The target is a Uma2 family endonuclease from Armatimonas, or possibly one domain of it. Its binding site comprises an exposed strand edge, the helices on either side and a nearby loop.

Target sequence: MSSVEEAIRLGEASGVRLEVAGGITTWEAFPSVRHQRAVDRIRASIQPAATPITDCGCVHYADIYIQFPDGSLKRPDIAIFCGEPEEQTTAVTMLPEAVIEIVSPDYEGKDLSVGVPFFLRQGIKDVIVFDPATGEVRHFRPSHSEQRYTSPQSIALTCGCTVTV

Starting minibinder, 75 residues: GKYKYIKVTITYILKEDENDKERILEFYYFAGNGVTEKQLEKTRKMAERFVKTMRKELALKSVSSKMEVVELEVQ

Folding the sequences together gives this model.
């Protein structure tokens, strides 16, 4: 078993989430019920746009490991794909079309300072950061200025899906 | 930009290693522009749980951990 797989197993057993990027392994505690409630609400809203421009299946999962082309291992709160990703024991290698991160207390700067730049560099077309404490929604796309909203907000994703954050 | 992290270094030896080979795990907790006591306490608790899990799941001869604040350039 790889050392990464061993570390993931130990993290899960100890209540410690692990991610790997830029050659470092980071950790944080498992999310609260409040966080998970927001994840469930947002995921339930994901659907193809009423007038679809693309043939996207709008497949979505919460909190799965994704291995990116640069070898980084991340678990976004919500990942959206156009087709069903391959079933793997450790991580999905299909690149998501969109990622939604839900801000946790004590980690408020991580998503904006580190996470968003990372996902955009990997080619993710839509990155959304939602703060359930303030209701603030921030939407990032390559070569576009950041858009800001107050939840609830319906957002049309580049892949042809809509989501209400 | 430069951000502060709380770095946890876990040093351990497996019973199966004939040469008492020291093995190292390094984990980082993002702190941002400054480190709070709450972040230090949370990181200490996470490190304690991880070490406890290691003792349960691995056949260890020894294990120890240390924490330090570091600053890393992030792109």
């Amino acid at each position: 078993m790889s050392s990464v797989e061993e570390a993931i197993r130990l993290g899960e057993a100890s209540g410690v989430r692990l991610e790997v990027a830029g050659g470092i392994t980071t950790w944080e505690a498992f999310p609260s019920v409040r966080h998970q409630r927001a994840v469930d609400r947002i995921r339930a809203s994901i659907q193809p746009a009423a007038t679809p421009i693309t043939d996207c299946g709008c497949v979505h999962y919460a909190d799965i490991y994704i291995q990116f082309p640069d070898g980084s291992l991340k678990r976004p709160d919500i990942a959206i794909f156009c087709g069903e990703p391959e079933e793997q024991t450790t991580a999905v290698t299909m690149l998501p079309e969109a990622v939604i991160e839900i801000v946790s207390p004590d980690y408020e700067g991580k998503d904006l300072s580190v996470g968003v730049p990372f996902f955009l560099r990997q080619g993710i077309k839509d990155v959304i950061v939602f703060d359930p404490a303030t209701g603030e929604v921030r939407h990032f796309r390559p070569s576009h200025s950041e858009q800001r909203y107050t939840s609830p907000q319906s957002i049309a994703l580049t892949c042809g899906c809509t989501v209400t954050v | 930009g430069k951000y502060k992290y709380i770095k946890v270094t876990i040093t351990y030896i497996l019973k199966e290693d004939e040469n008492d080979k020291e093995r190292i795990l390094e984990f980082y907790y993002f702190a941002g522009n400054g480190v709070t006591e709450k972040q230090l306490e949370k990181t200490r608790k996470m490190a304690e749980r991880f070490v406890k899990t290691m003792r349960k799941e691995l056949a260890l001869k020894s294990v120890s951990s240390k924490m330090e604040v570091v600053e890393l350039e992030v792109q």

The binder's second strand pairs with the target strand carrying T25 and W27. Its helix runs from the target's D106 loop, across W27, to the target helix bearing L10 and S14. All structures and effects described here come from computational prediction, not measurement. Each mutant is made from, and compared with, the best design so far, which is initially the starting design.

The Y28F mutant is expected to bind about as well as the starting design. Either ring at this second-strand position rests against target I24, and the backbone hydrogen bonds to target T25 and W27 persist. The tyrosine hydroxyl appears dispensable, but the swap is not kept.

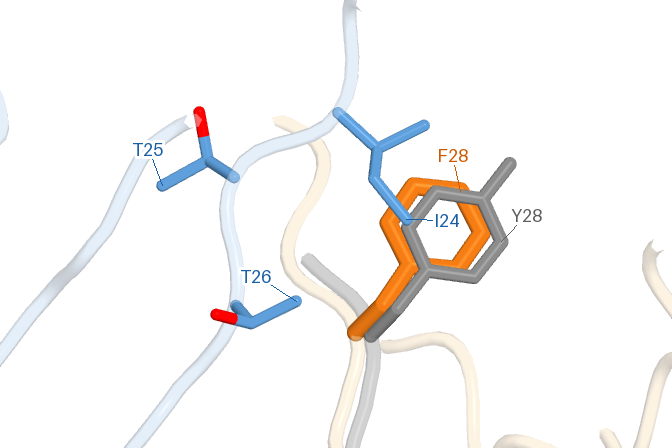
Y28F beside target I24, T25 and T26, with the old side chain gray, the new one orange and target residues blue. Dashes in these pictures mark polar contacts in a single prediction; the text counts only contacts that most of the models share.

With T53S, predicted binding is again essentially unchanged. In the binder helix, threonine lies against target L10, A13 and S14. Serine, lacking the methyl group, still touches S14 and hydrogen-bonds to the L10 backbone, which may offset the lost packing. The starting design stays.

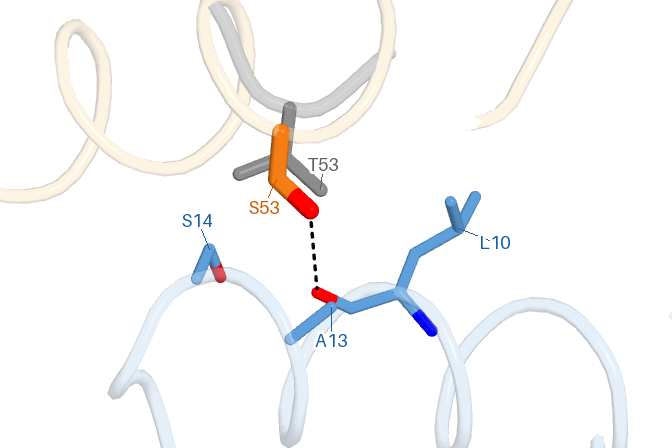
T53S with target L10, A13 and S14.

Combining E26D and M46V gives what is expected to be a stronger binder. Binder residue 26, on the second strand, only grazes target T25 in either form. In the helix, valine keeps methionine's contacts with target V16 and W27 but no longer reaches E28. Binder K42 and T43 now meet W27, binder T53 exchanges packing on target S14 for a hydrogen bond, and binder E57 leaves target L10. Neither swap can be credited alone, and both are carried forward.

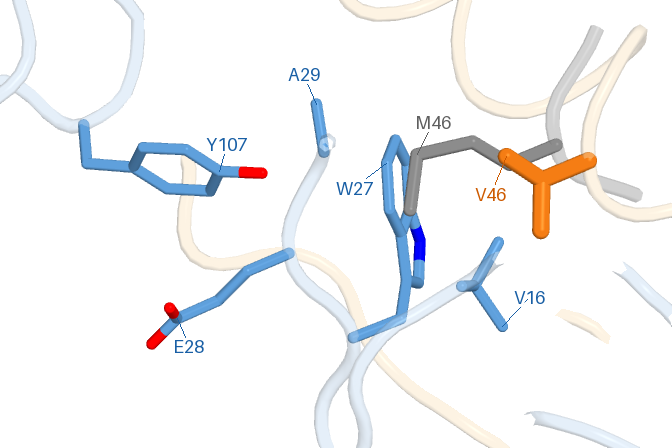
M46V with target V16, W27, E28, A29 and Y107.

Y29E is expected to weaken binding. The second-strand tyrosine lies against target W27 and Y107 and hydrogen-bonds to the backbone of target D106. Glutamate engages only Y107, by packing and a hydrogen bond, and binder K42 also loses W27. Removing a ring and placing an acid near D106 plausibly outweighs the new contacts made by binder V8 and F27.

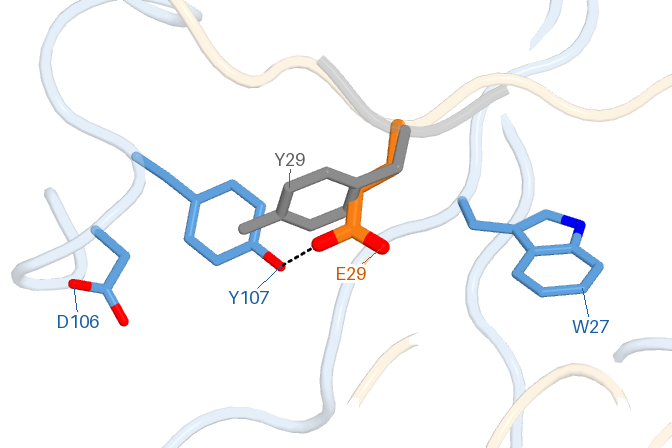
Y29E with target W27, D106 and Y107.

The K42R mutant is also expected to be a weaker binder. From the binder helix, lysine forms a salt bridge with target D106 while lying against that residue and W27. Arginine preserves the bridge but not the packing, suggesting that positive charge alone is not enough here.

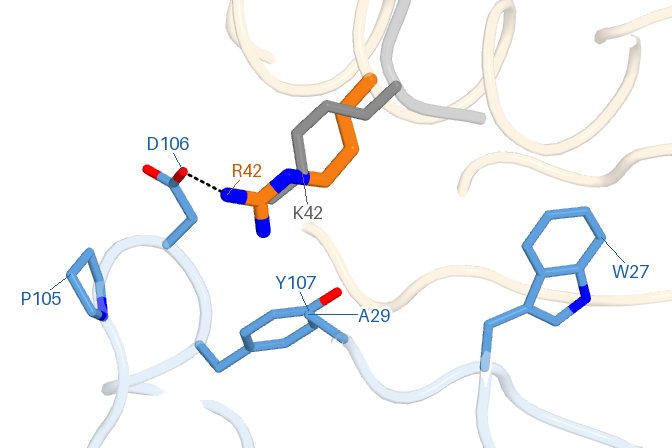
K42R with target W27, D106 and Y107.

For L25I with T53S, the prediction is a weaker binder. On the second strand, leucine's marginal contact with target A7 disappears with isoleucine. Serine 53 stays against target A13 and bonds to its backbone, but lacks threonine's hydrogen bond to target S14. Either loss could contribute, and new contacts from binder Y3 and R49 apparently do not compensate.

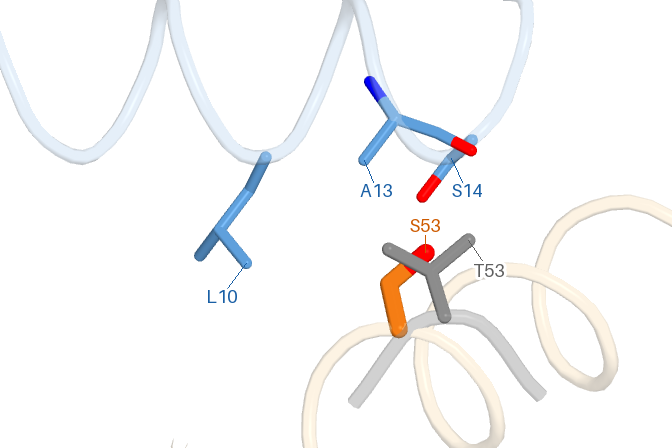
T53S with target L10, A13 and S14.

K42L together with Q75N leaves expected binding about the same, and neither swap is kept. Leucine gives up the salt bridge to target D106 but stays on W27, while the binder's terminal residue retains its backbone hydrogen bond to target R121. Set beside K42R, this hints that nonpolar contact matters more than charge at position 42 in this design, although Q75N clouds the comparison.

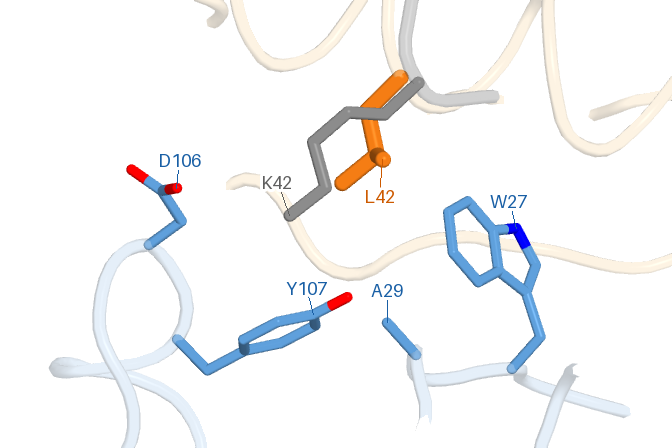
K42L with target W27, A29, D106 and Y107.

A weaker binder is expected from Y5F plus Y29R. On the first strand, phenylalanine loses tyrosine's contact with target I24 and only brushes T26. Arginine 29 reproduces the contacts with target W27, Y107 and the D106 backbone, although binder K42 comes off W27. As with glutamate, a charged residue may be a poor substitute for the ring at 29, but this mutant does not separate the swaps.

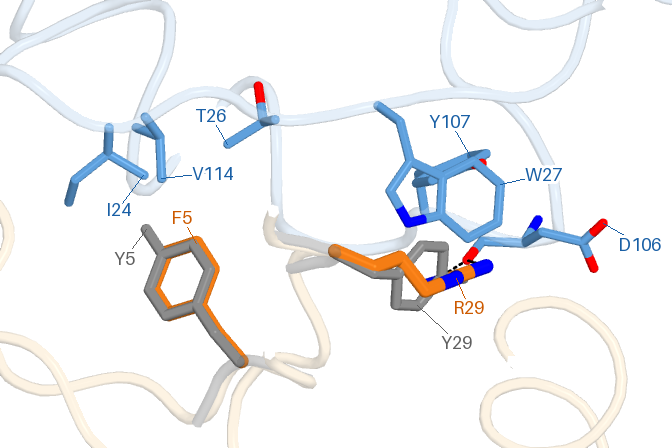
Y29R and Y5F with target I24, T26, W27, D106 and Y107.

The T43I mutant is expected to be a much weaker binder. Both side chains touch target W27 from the binder helix, and binder V8 and A47 now touch it too. However, binder K38 loses its salt bridge to target D106, and binder K42 its contact with W27. The bulkier isoleucine may shift the helix, though the contacts do not fully explain so large an effect.

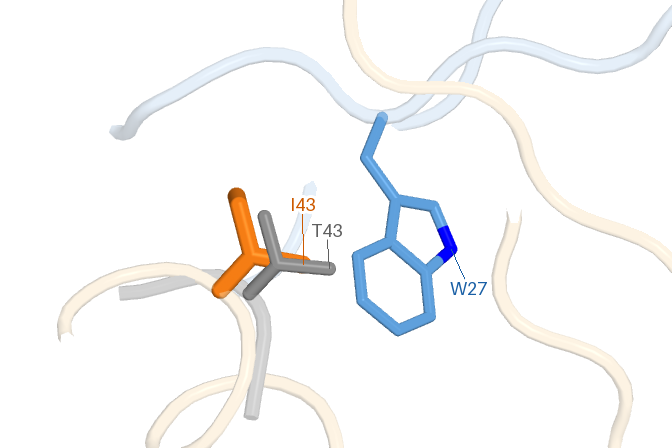
T43I with target W27.

Swapping F50L lowers predicted binding strength. The phenylalanine extends from the binder helix over target L10, G11, S14 and V16, whereas leucine reaches only L10 and S14. Glycine leaves a shallow hollow on a helix surface, which a broad, flat ring probably fills better.

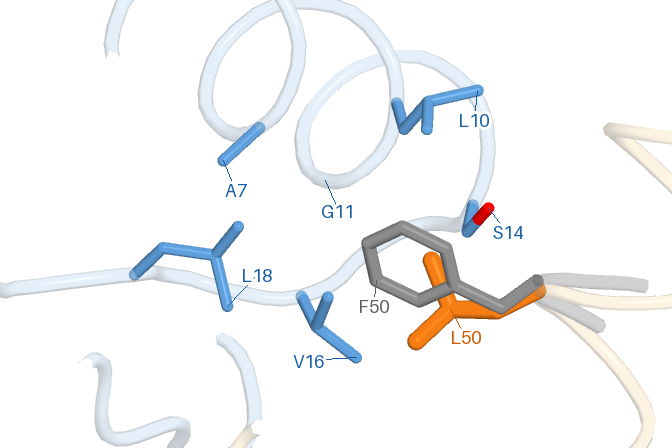
F50L with target L10, G11, S14 and V16.

R23G is expected to make the binder neither stronger nor weaker, and is not kept. Neither residue at this second-strand position makes lasting contact with the target. Elsewhere, binder F27 trades target W27 for L10 and L18, and binder F50 loses target G11, with no evident net effect.

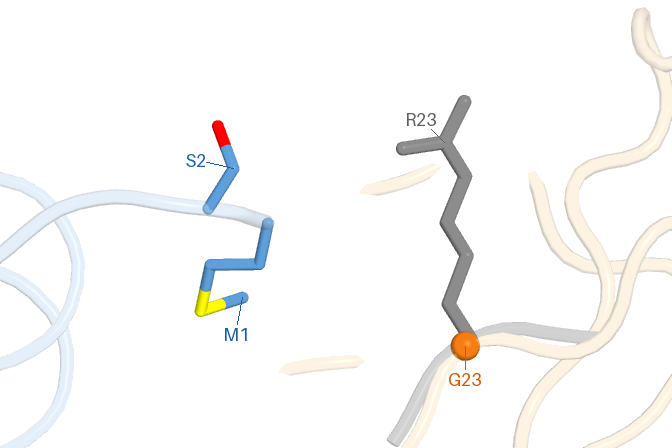
R23G with target M1 and S2.

With Y28Q, a much weaker binder is expected. Glutamine retains the contact with target I24 and the strand pairing with T25 and W27, and even adds a hydrogen bond to the T25 backbone, so the contacts alone do not explain the drop. Since phenylalanine is tolerated, an aromatic ring may be needed to cover I24 and shield the paired backbones from water.

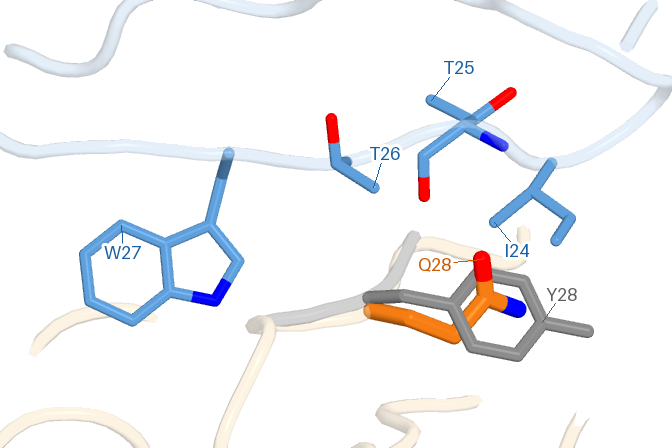
Y28Q with target I24, T25, T26 and W27.

T53S alone, now on the design carrying D26 and V46, is expected to give a weaker binder. Serine remains against target A13 but loses the hydrogen bond to S14 with nothing in exchange. The same swap is neutral in the starting design, so its effect seems to depend on how the helix sits. It could also account for the result of the L25I, T53S mutant.

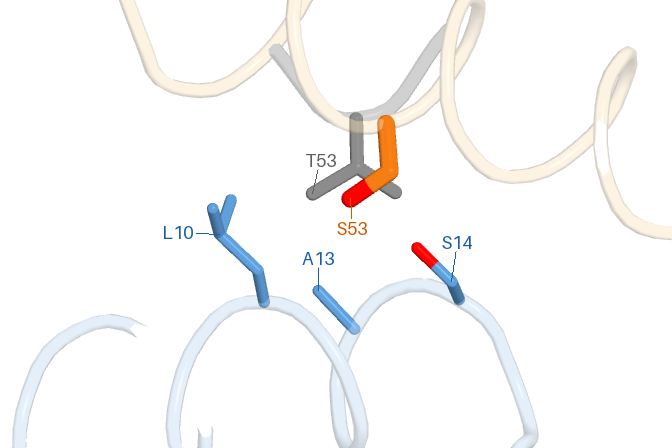
T53S with target L10, A13 and S14.

The F27L mutant is expected to be a stronger binder. Phenylalanine on the second strand touches target T25 and W27, and leucine only T25, but the neighboring binder Y28 gains packing against target T25 and T26. The smaller side chain may let the paired strands settle more closely. This becomes the best design so far.

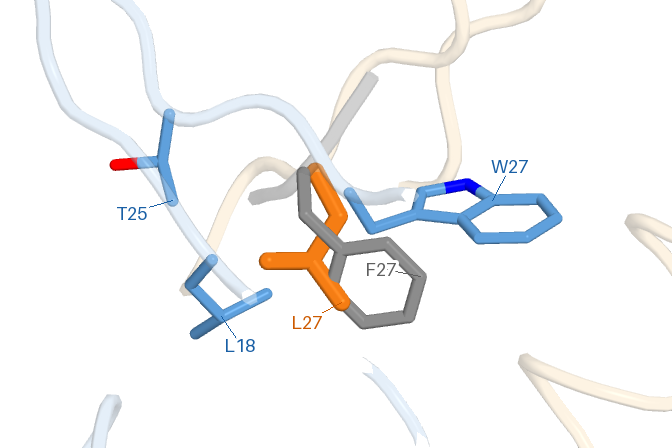
F27L with target L18, T25 and W27.

Y5F by itself has no appreciable effect on predicted binding and is not kept. Here both rings lie against target I24, so the hydroxyl seems to add little. This points toward Y29R as the harmful swap in the earlier pair, although the surrounding design differs.

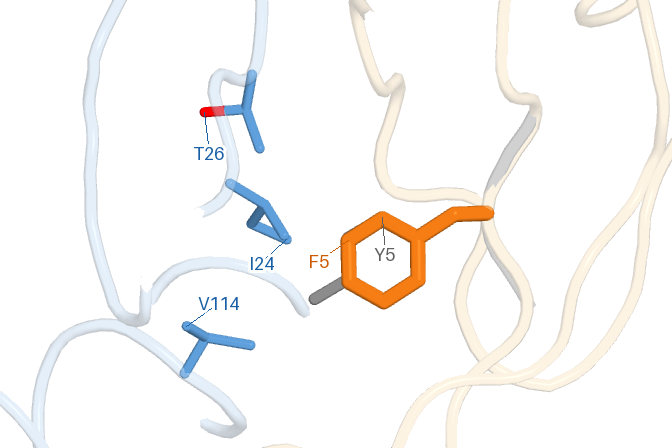
Y5F with target I24, T26 and V114.

V46M, which restores the original residue, is expected to yield a stronger binder. Methionine keeps target V16 and W27 and again reaches E28. Binder V8 and L27 gain contact with W27 as binder Y29 and K42 lose it, and binder L25 meets target A7. The long, flexible side chain appears to suit this surface, and the swap is kept. The earlier gain may therefore have come from E26D, or the preference at 46 may change with F27L.

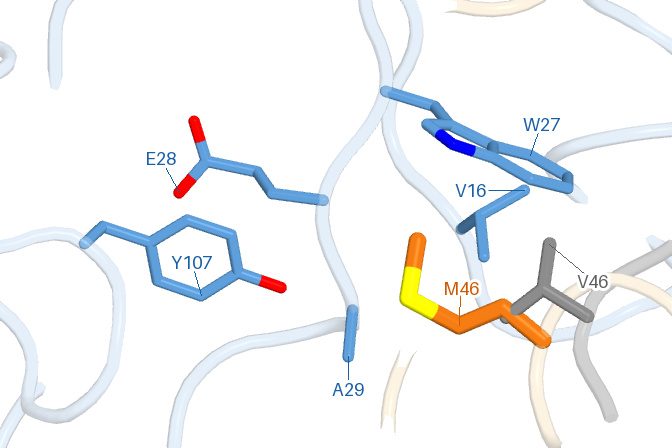
V46M with target V16, W27, E28, A29 and Y107.

Pairing Y3S with M46L is expected to produce a weaker binder. On the first strand, the short serine loses tyrosine's contact with target S113. Leucine 46 touches target W27 and A29 but not V16 or E28, and binder F50 also loses V16. Uncovering that hydrophobic residue is a plausible cost, but either swap could be responsible.

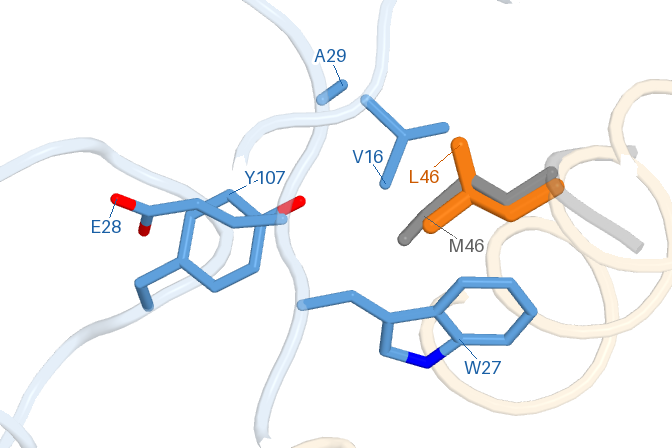
M46L with target V16, W27, E28, A29 and Y107.

The best design overall is the V46M mutant, which differs from the start only by E26D and F27L. It is expected to be a much stronger binder than the starting design, and its interface is predicted with confidence.

Final sequence: GKYKYIKVTITYILKEDENDKERILDLYYFAGNGVTEKQLEKTRKMAERFVKTMRKELALKSVSSKMEVVELEVQ

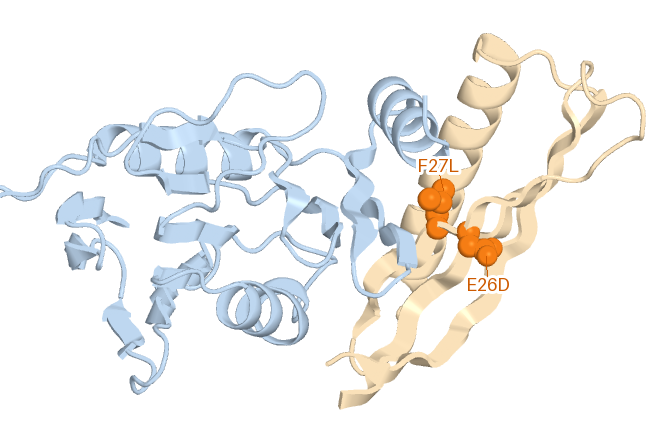
The final complex, with the target pale blue, the binder pale orange and side chains that differ from the start as orange spheres.

For this target, the predictions favor a binder that pairs a strand with target T25 and W27 and surrounds the W27 ring with nonpolar side chains. On that binder strand they favor leucine over phenylalanine at 27, an aromatic ring at 28 over target I24, and tyrosine at 29 against target D106 and Y107. In the binder helix they favor methionine at 46, at least alongside L27, phenylalanine at 50 over target G11 and V16, and threonine at 53 beside target A13 and S14. Binder K38 and K42 form salt bridges with target D106, though leucine appears tolerated at 42. The binder's R23 side chain and the hydroxyls of Y5 and Y28 matter little. The predictions most strongly disfavor glutamine at 28 and isoleucine at 43, and also argue against charge at 29, arginine at 42, leucine at 50 and, depending on context, serine at 53.